The starting design was a nanobody seated against a helical, lysine-rich face of a PWI domain-containing protein from Flavobacteriales.

Target: MPSFVRPMFHYTKSVLEKVSFDVQLFKKELKKAIQSLLPYELEELRKWLLQFTTEKPELKPFVALIP

Starting nanobody: EVQLVESGGGVVQPGGSLRLSCAASGFIFREYDLYWYRQAAGIERELIASIWYDGITLYVDSVKGRFTISRDNSENTMYLQMNSLRAEDTGLYYCAADRDIPDEPVRVYWGQGTLVTVSS

Folding the sequences together gives this model.
């Protein structure tokens, strides 16, 4: 089944990766993403974020923000 | 002038408890998200817990179940109850505060830290 994520979804992942060194900045960008992404994109973001934060214990708790 | 002042640090044996406080002034406390960080010697400062303006609490796995973050908006004070302390909990503990305002840069206020030493 093809992905229906918009280009903005891929941009969002790139931004989150770039700000992952700073918890407050990561939180800010994650909150923006949650407000702007479609429900399906949020499901895909949750999956990606779980994998991305496996080695980042300070960021792992933020997965709970995704509805 | 914004101030965050930590207190309650000290020396404790493994398995012991400490309660840290962070007294805040110079901003509208109830509107801010609050954080505890710790820094062990030779390591970068790391987030351990946060409590947000709306009451959401988040913990890193290494402290979950042992530490409890709380806030008292009437006293402009955040707390960290630390139980079952281990040697690896030794470090400087900092409080921090931010308020996420859309379209504004992140500004984080920091305290000066309080030392916790866990040793046998």
């Amino acid at each position: 089944m093809p992905s229906f994520v918009r280009p903005m979804f891929h941009y969002t992942k790139s931004v989150l990766e770039k700000v992952s060194f700073d918890v407050q900045l990561f939180k800010k960008e994650l909150k923006k993403a949650i407000q702007s992404l479609l429900p399906y994109e949020l499901e895909e973001l949750r999956k990606w974020l779980l994998q991305f934060t496996t080695e980042k214990p300070e960021l792992k708790p933020f997965v709970a923000l995704i509805p | 002038e914004v101030q965050l002042v930590e207190s309650g640090g000290g020396v404790v044996q493994p398995g012991g408890s400490l309660r840290l406080s962070c007294a805040a002034s110079g901003f509208i406390f109830r509107e801010y998200d609050l954080y505890w960080y710790r820094q062990a010697a030779g390591i970068e400062r790391e987030l351990i817990a946060s409590i947000w303006y709306d009451g959401i609490t988040l913990y890193v796995d290494s402290v979950k179940g042992r530490f409890t973050i709380s806030r008292d908006n009437s006293e402009n004070t955040m707390y960290l109850q630390m139980n079952s302390l281990r040697a690896e909990d030794t470090g400087l503990y900092y409080c921090a505060a931010d308020r996420d305002i859309p379209d504004e840069p992140v500004r984080v206020y920091w305290g000066q830290g309080t030392l916790v030493t866990v040793s046998s």

Every structure and binding effect here was computed, not measured. Numbering runs sequentially along each chain, without an antibody scheme.

Binder D33 formed salt bridges with target K27 and K31, binder D98 with K27, and binder D100 with K28. Binder Y35, Y37, D98, V106 and V108 surrounded target Q24. Binder W52 lay across target K27, K31, F62 and L65, while binder L47 and L58 covered the surface around target V23, E58, P61 and F62. All mutations were made in the binder, each time on the best design so far, called the reference.

E31L with V108T was predicted to reduce binding. Binder E31 had no steady contact, whereas V108 rested against target Q24. Threonine puts a hydroxyl in place of a methyl and may have suited that packing less, but the mutant could not be placed reliably.

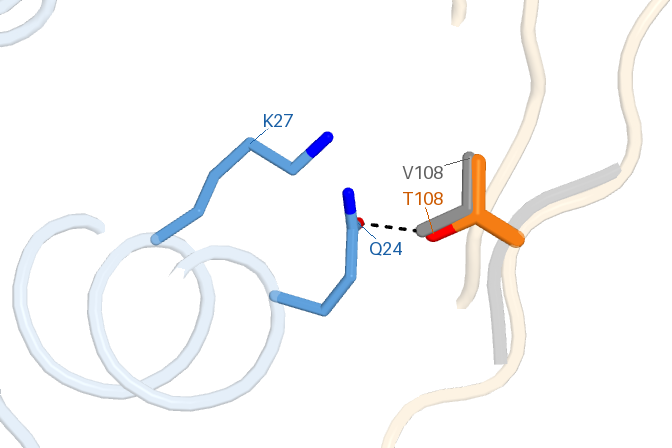
V108T near target Q24 and K27 (blue), with the old side chain gray, the new one orange, and the old binder overlaid on the new pose. Only one of the repeated predictions is pictured each time, with dashes for its possible hydrogen bonds; a bond that most other predictions lack is treated as absent in the text.

With Y35S, P102Y and V106R, the binder's modelled hold was weaker. Binder Y35 had hydrogen-bonded to target K27, P102 had grazed target K28, and V106 had nestled against target Q24, L25 and K28. The new pose was uncertain, but serine probably fell short, and arginine would bring positive charge toward a lysine.

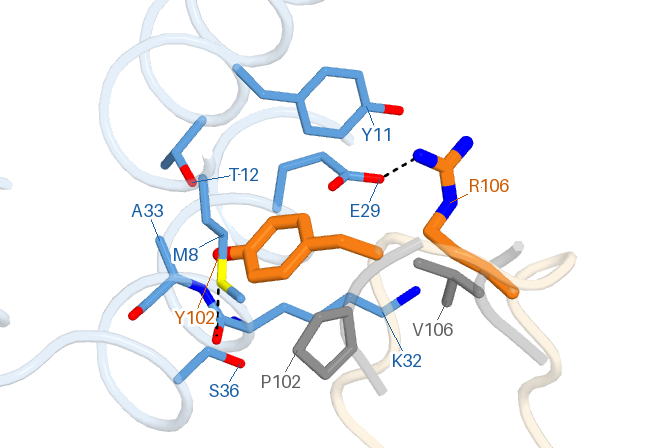
V106R and P102Y near target Y11, E29 and K32, with the old binder overlaid on the new pose.

After Y35G, L58I and Y59F, predicted affinity was lower. Glycine removed the ring that had leaned on target Q24, and isoleucine reshaped the side chain covering target P61 and F62. Binder Y59 had only brushed P61. Without a dependable pose, these effects could not be separated.

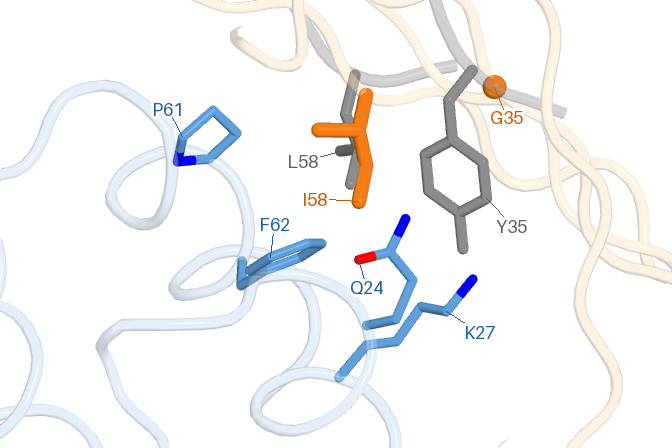
L58I and Y35G with target Q24, K27, P61 and F62.

Y35L, L58E and E104D together reduced computed binding, leaving the placement unclear. Leucine could not supply the tyrosine's hydrogen bond to target K27, and glutamate seemed a poor partner for nonpolar target P61 and F62. Binder E104 had met target K28 through a backbone hydrogen bond.

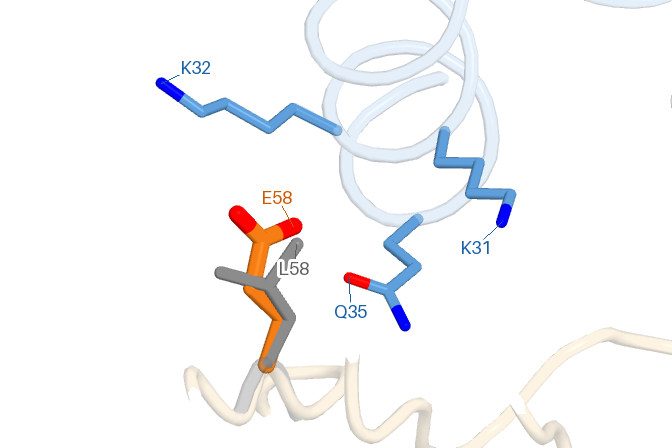
L58E near target K31, K32 and Q35, with the old binder overlaid on the new pose.

In the D33W, D100N and I101Q mutant, the expected hold was weaker. It lacked the carboxylates that had paired with target K27, K31 and K28, and it altered binder I101, which had a backbone hydrogen bond to K28. Lost charge pairing was a plausible cause, though the new contacts were unresolved.

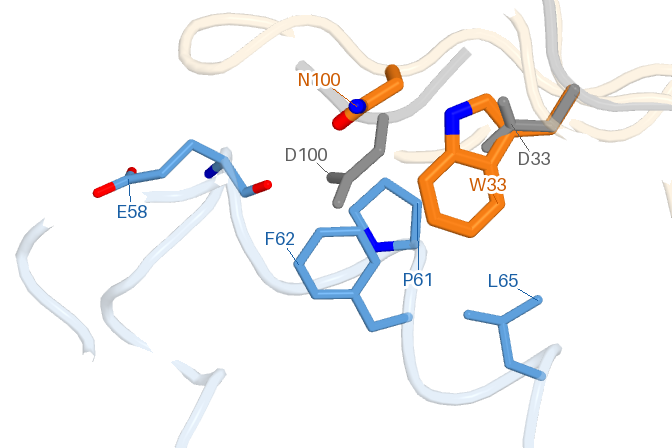
D33W and D100N near target E58, P61, F62 and L65, with the old binder overlaid on the new pose.

After E31D and D100E, modelled affinity was lower. Both mutations preserved charge, shortening a side chain with no steady contact and lengthening the one paired with target K28. No trustworthy pose emerged, and the contacts did not explain the loss.

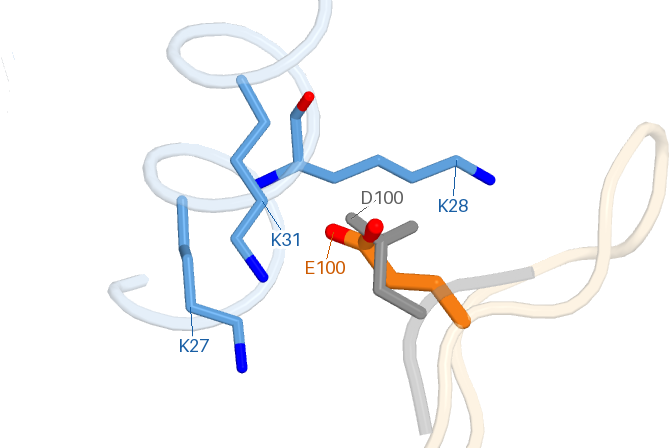
D100E with target K27, K28 and K31.

The predicted effect of Y35L, Y59D and D100I was to reduce binding. The hydroxyl bonded to target K27 and the acid paired with target K28 both gave way to hydrocarbon, while a charge appeared near target P61. The pose was doubtful, but the lysines had probably lost useful partners.

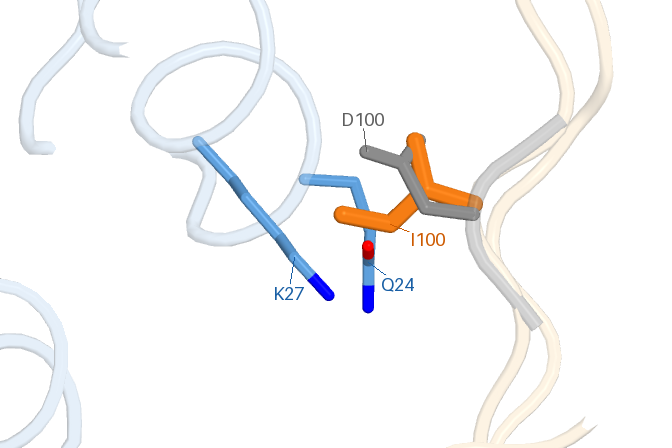
D100I near target Q24 and K27, with the old binder overlaid on the new pose.

With W52L and D100E, the binder's predicted hold was far stronger. Where W52 had spread over target K27, K31, F62 and L65, leucine touched only L65. Binder E100 still lay against target K28 but now formed its salt bridges with target K27 and K31, and binder L47 gained contact with target F62. Removing the bulky indole may have opened room around the lysines and let the surfaces settle together. D100E had already appeared in a weaker mutant, which pointed toward W52L or the combination, although neither was tested alone. This mutant became the reference.

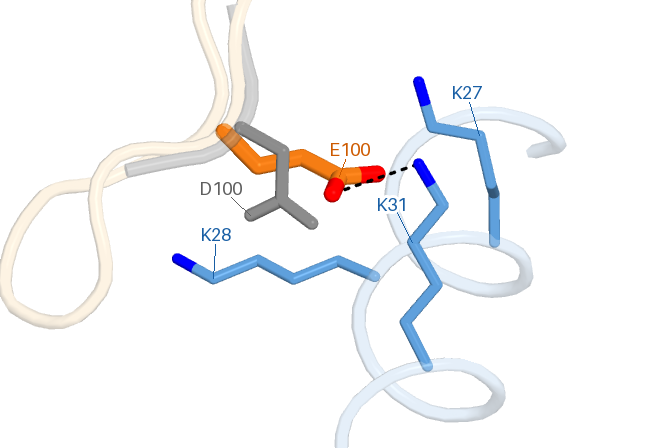
D100E with target K27, K28 and K31.

After D33L, Y53F and P102Y, computed affinity was far lower, with no reliable pose. Binder Y53 had only skimmed target K31, and P102 had no steady contact in this reference. The loss of binder D33's salt bridges to target K27 and K31 therefore seemed the likeliest cause.

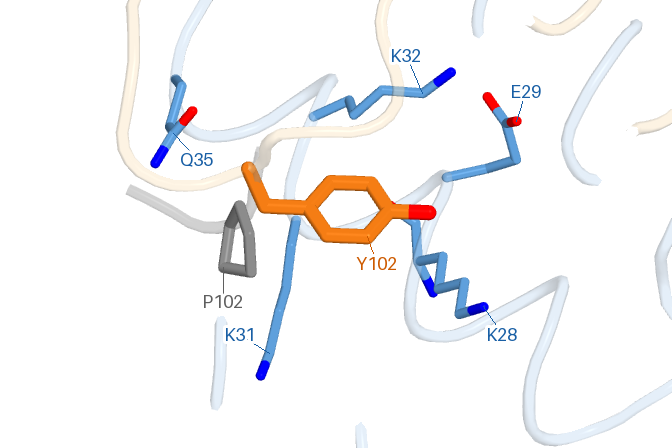
P102Y near target K28, K31 and K32, with the old binder overlaid on the new pose.

D98E with V106I sharply reduced predicted binding. Binder D98 had touched target Q24 and paired with target K27, while V106 fitted against target Q24, L25 and K28. Each mutation added just one carbon, suggesting little spare room around Q24, though the mutant's geometry was too uncertain to confirm this.

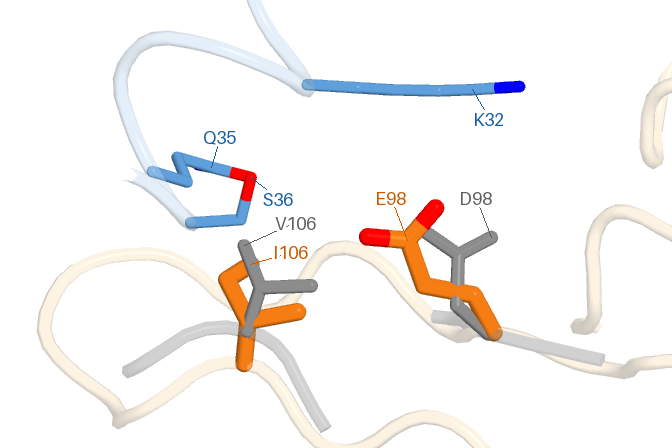
V106I and D98E near target K32, Q35 and S36, with the old binder overlaid on the new pose.

In the D33I and S50Y mutant, the modelled hold was much weaker. Isoleucine could not pair with target K27 and K31, and tyrosine may have crowded target F62, which the small serine had only just reached. No clear binding arrangement remained.

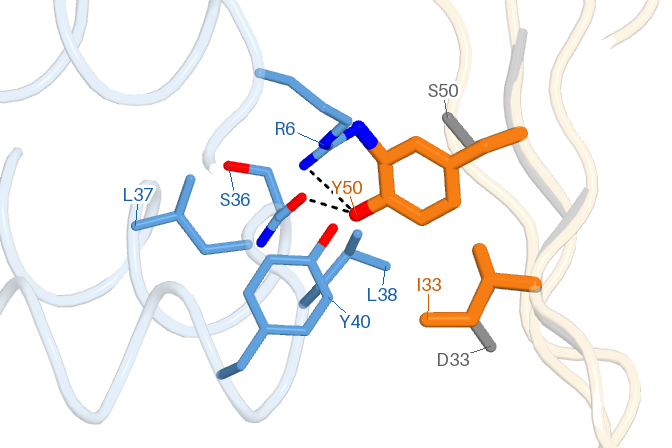
S50Y and D33I near target R6, L38 and Y40, with the old binder overlaid on the new pose.

After I56L, L58Y and E100W, expected affinity was far lower. Binder I56 had rested on target L65, and binder L58 on target P61 and F62. Tryptophan removed an acid serving target K27 and K31. Lost charge and added bulk could both have contributed, but the pose was unreliable.

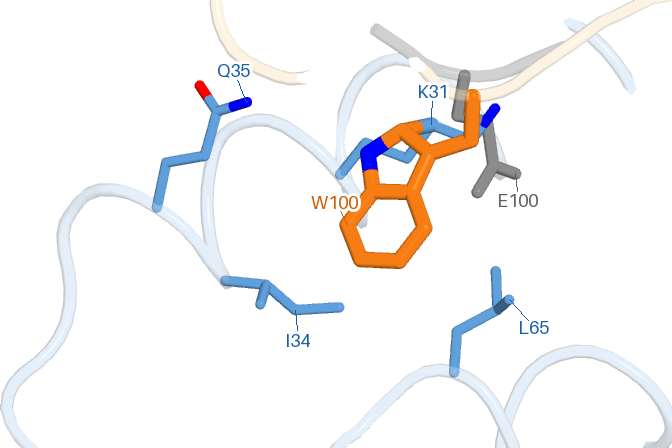
E100W near target K31, I34, Q35 and L65, with the old binder overlaid on the new pose.

Y35S with D98T greatly reduced modelled binding. Both original side chains had pressed against target Q24 while holding target K27, by hydrogen bond and salt bridge respectively. Short, neutral replacements probably could not do either job, and the binder found no convincing position.

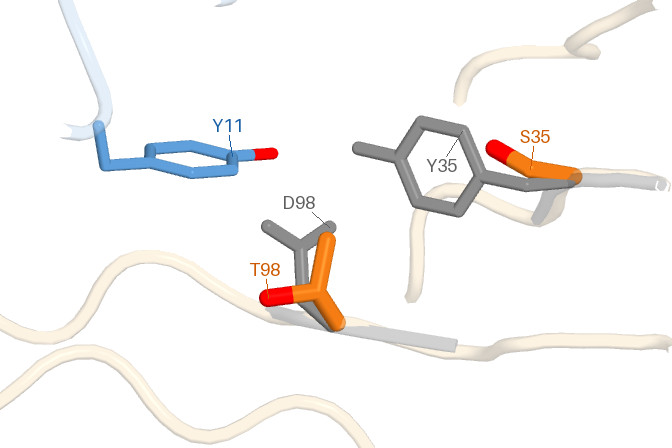
D98T and Y35S near target Y11, with the old binder overlaid on the new pose.

With D33T, Y35H and D98N, the computed hold was far weaker. Each original residue had engaged target K27, and the replacements remained polar but carried no negative charge. Although the new contacts were uncertain, polarity alone appeared insufficient beside this lysine.

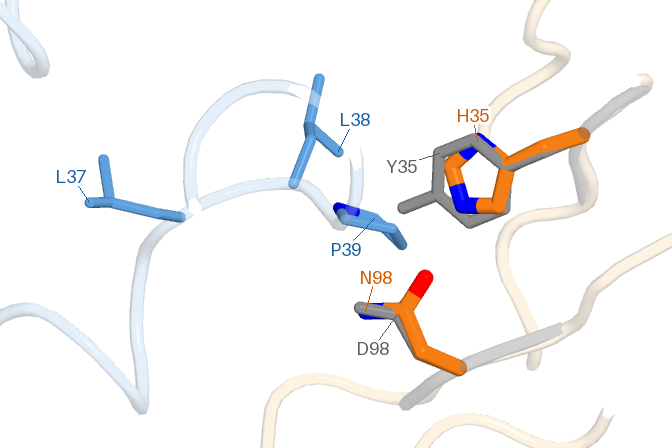
D98N and Y35H near target L37, L38 and P39, with the old binder overlaid on the new pose.

After Y53D, E104S and V106T, predicted affinity was much lower. Binder Y53 had been marginal at target K31, and E104 had a backbone hydrogen bond to target K28. Threonine put a hydroxyl where valine had met target Q24, L25 and K28, possibly spoiling that packing, but the doubtful pose left the cause open.

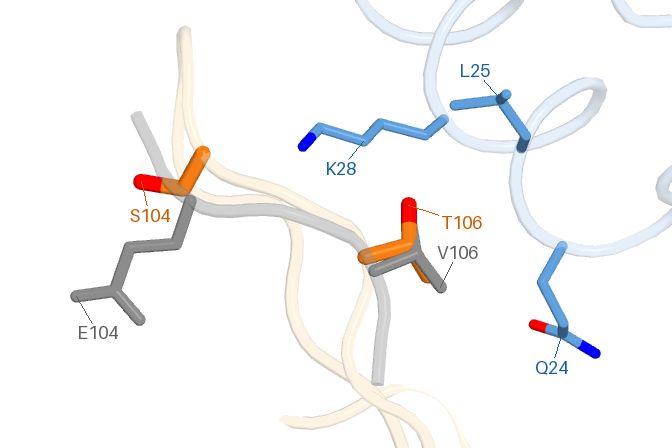
V106T and E104S with target Q24, L25 and K28.

E31D, R99Q and E100D together were predicted to improve binding. Restoring aspartate at binder position 100 gave up the salt bridges to target K27 and K31 and recovered the one to target K28. Binder positions 31 and 99 had no steady target contact before or after. Removing arginine's positive charge may have made CDR3 more compatible with the lysine-rich face, but direct contacts did not explain the gain, and no mutation was isolated. This mutant, still carrying L52, became the reference.

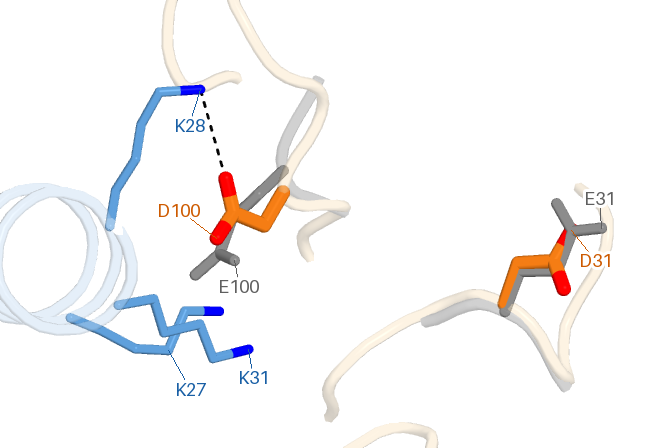
E100D and E31D with target K27, K28 and K31.

In the Y35Q and D100W mutant, the expected hold was far weaker. Tryptophan removed the acid just paired again with target K28, and flexible glutamine probably could not reproduce the tyrosine ring's fit against target Q24. Where the new side chains sat remained unclear.

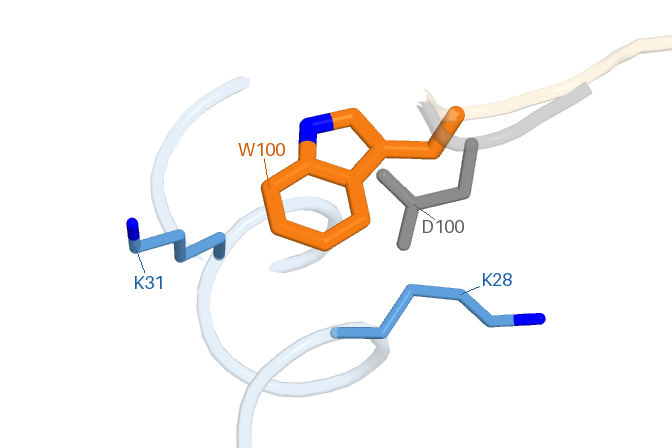
D100W near target K28 and K31, with the old binder overlaid on the new pose.

After P102Y, E104Q and V106W, computed affinity was far lower. This stretch of CDR3 had lain around target K28, with V106 also against target Q24 and L25. Large aromatic rings may have kept the loop from seating, though no firm pose was available to show it.

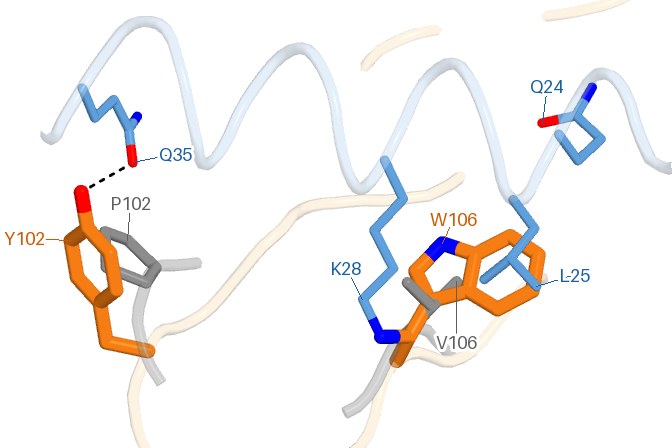
V106W and P102Y near target Q24, L25 and K28, with the old binder overlaid on the new pose.

S50R, Y53W and I56L strongly reduced predicted binding. Binder S50 and Y53 had lightly touched target F62 and K31 respectively, and I56 had leaned on target L65. Extra bulk, or positive charge near the lysines, may have interfered, but the placement was again uncertain.

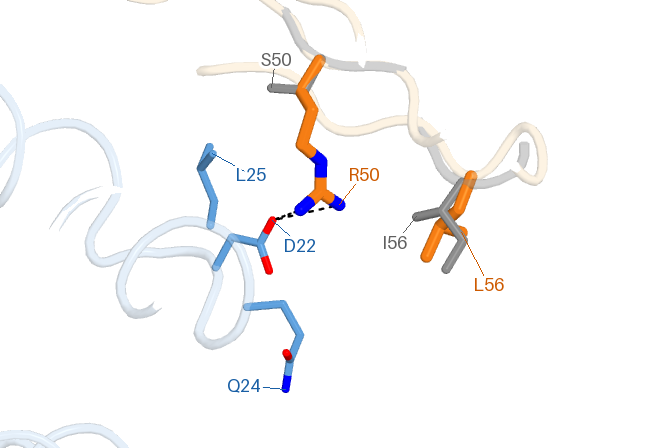
S50R and I56L near target D22, Q24 and L25, with the old binder overlaid on the new pose.

The best design overall carried E31D, W52L and R99Q, with position 100 back at its original aspartate. It was predicted to bind far better than the start, and its interface was modelled with confidence.

Final nanobody: EVQLVESGGGVVQPGGSLRLSCAASGFIFRDYDLYWYRQAAGIERELIASILYDGITLYVDSVKGRFTISRDNSENTMYLQMNSLRAEDTGLYYCAADQDIPDEPVRVYWGQGTLVTVSS

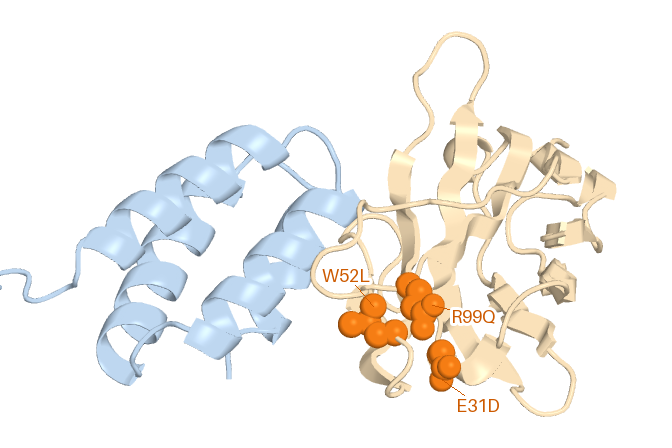
The whole final complex, with the target pale blue, the binder pale orange, and the E31D, W52L and R99Q side chains as orange spheres.

The predictions favored acidic partners for target K27, K28 and K31, supplied by aspartates at binder positions 33 and 98 and by either aspartate or glutamate at 100. Backbone hydrogen bonds involving binder I101 and E104 also held K28, and binder D61 paired with target K60. Around target Q24, the favored designs kept binder Y35 and Y37 for hydrogen bonding and compact valines at 106 and 108 for packing. Over target V23, P61, F62 and L65, they used medium-sized aliphatic side chains: binder L47, L52, I56 and L58.

The predictions disfavored mutants that neutralized the interface acids, replaced binder Y35, made V106 larger or more polar, or put bulky residues at binder position 50. Because mutations always came in groups, these preferences were inferred from combinations rather than established one residue at a time.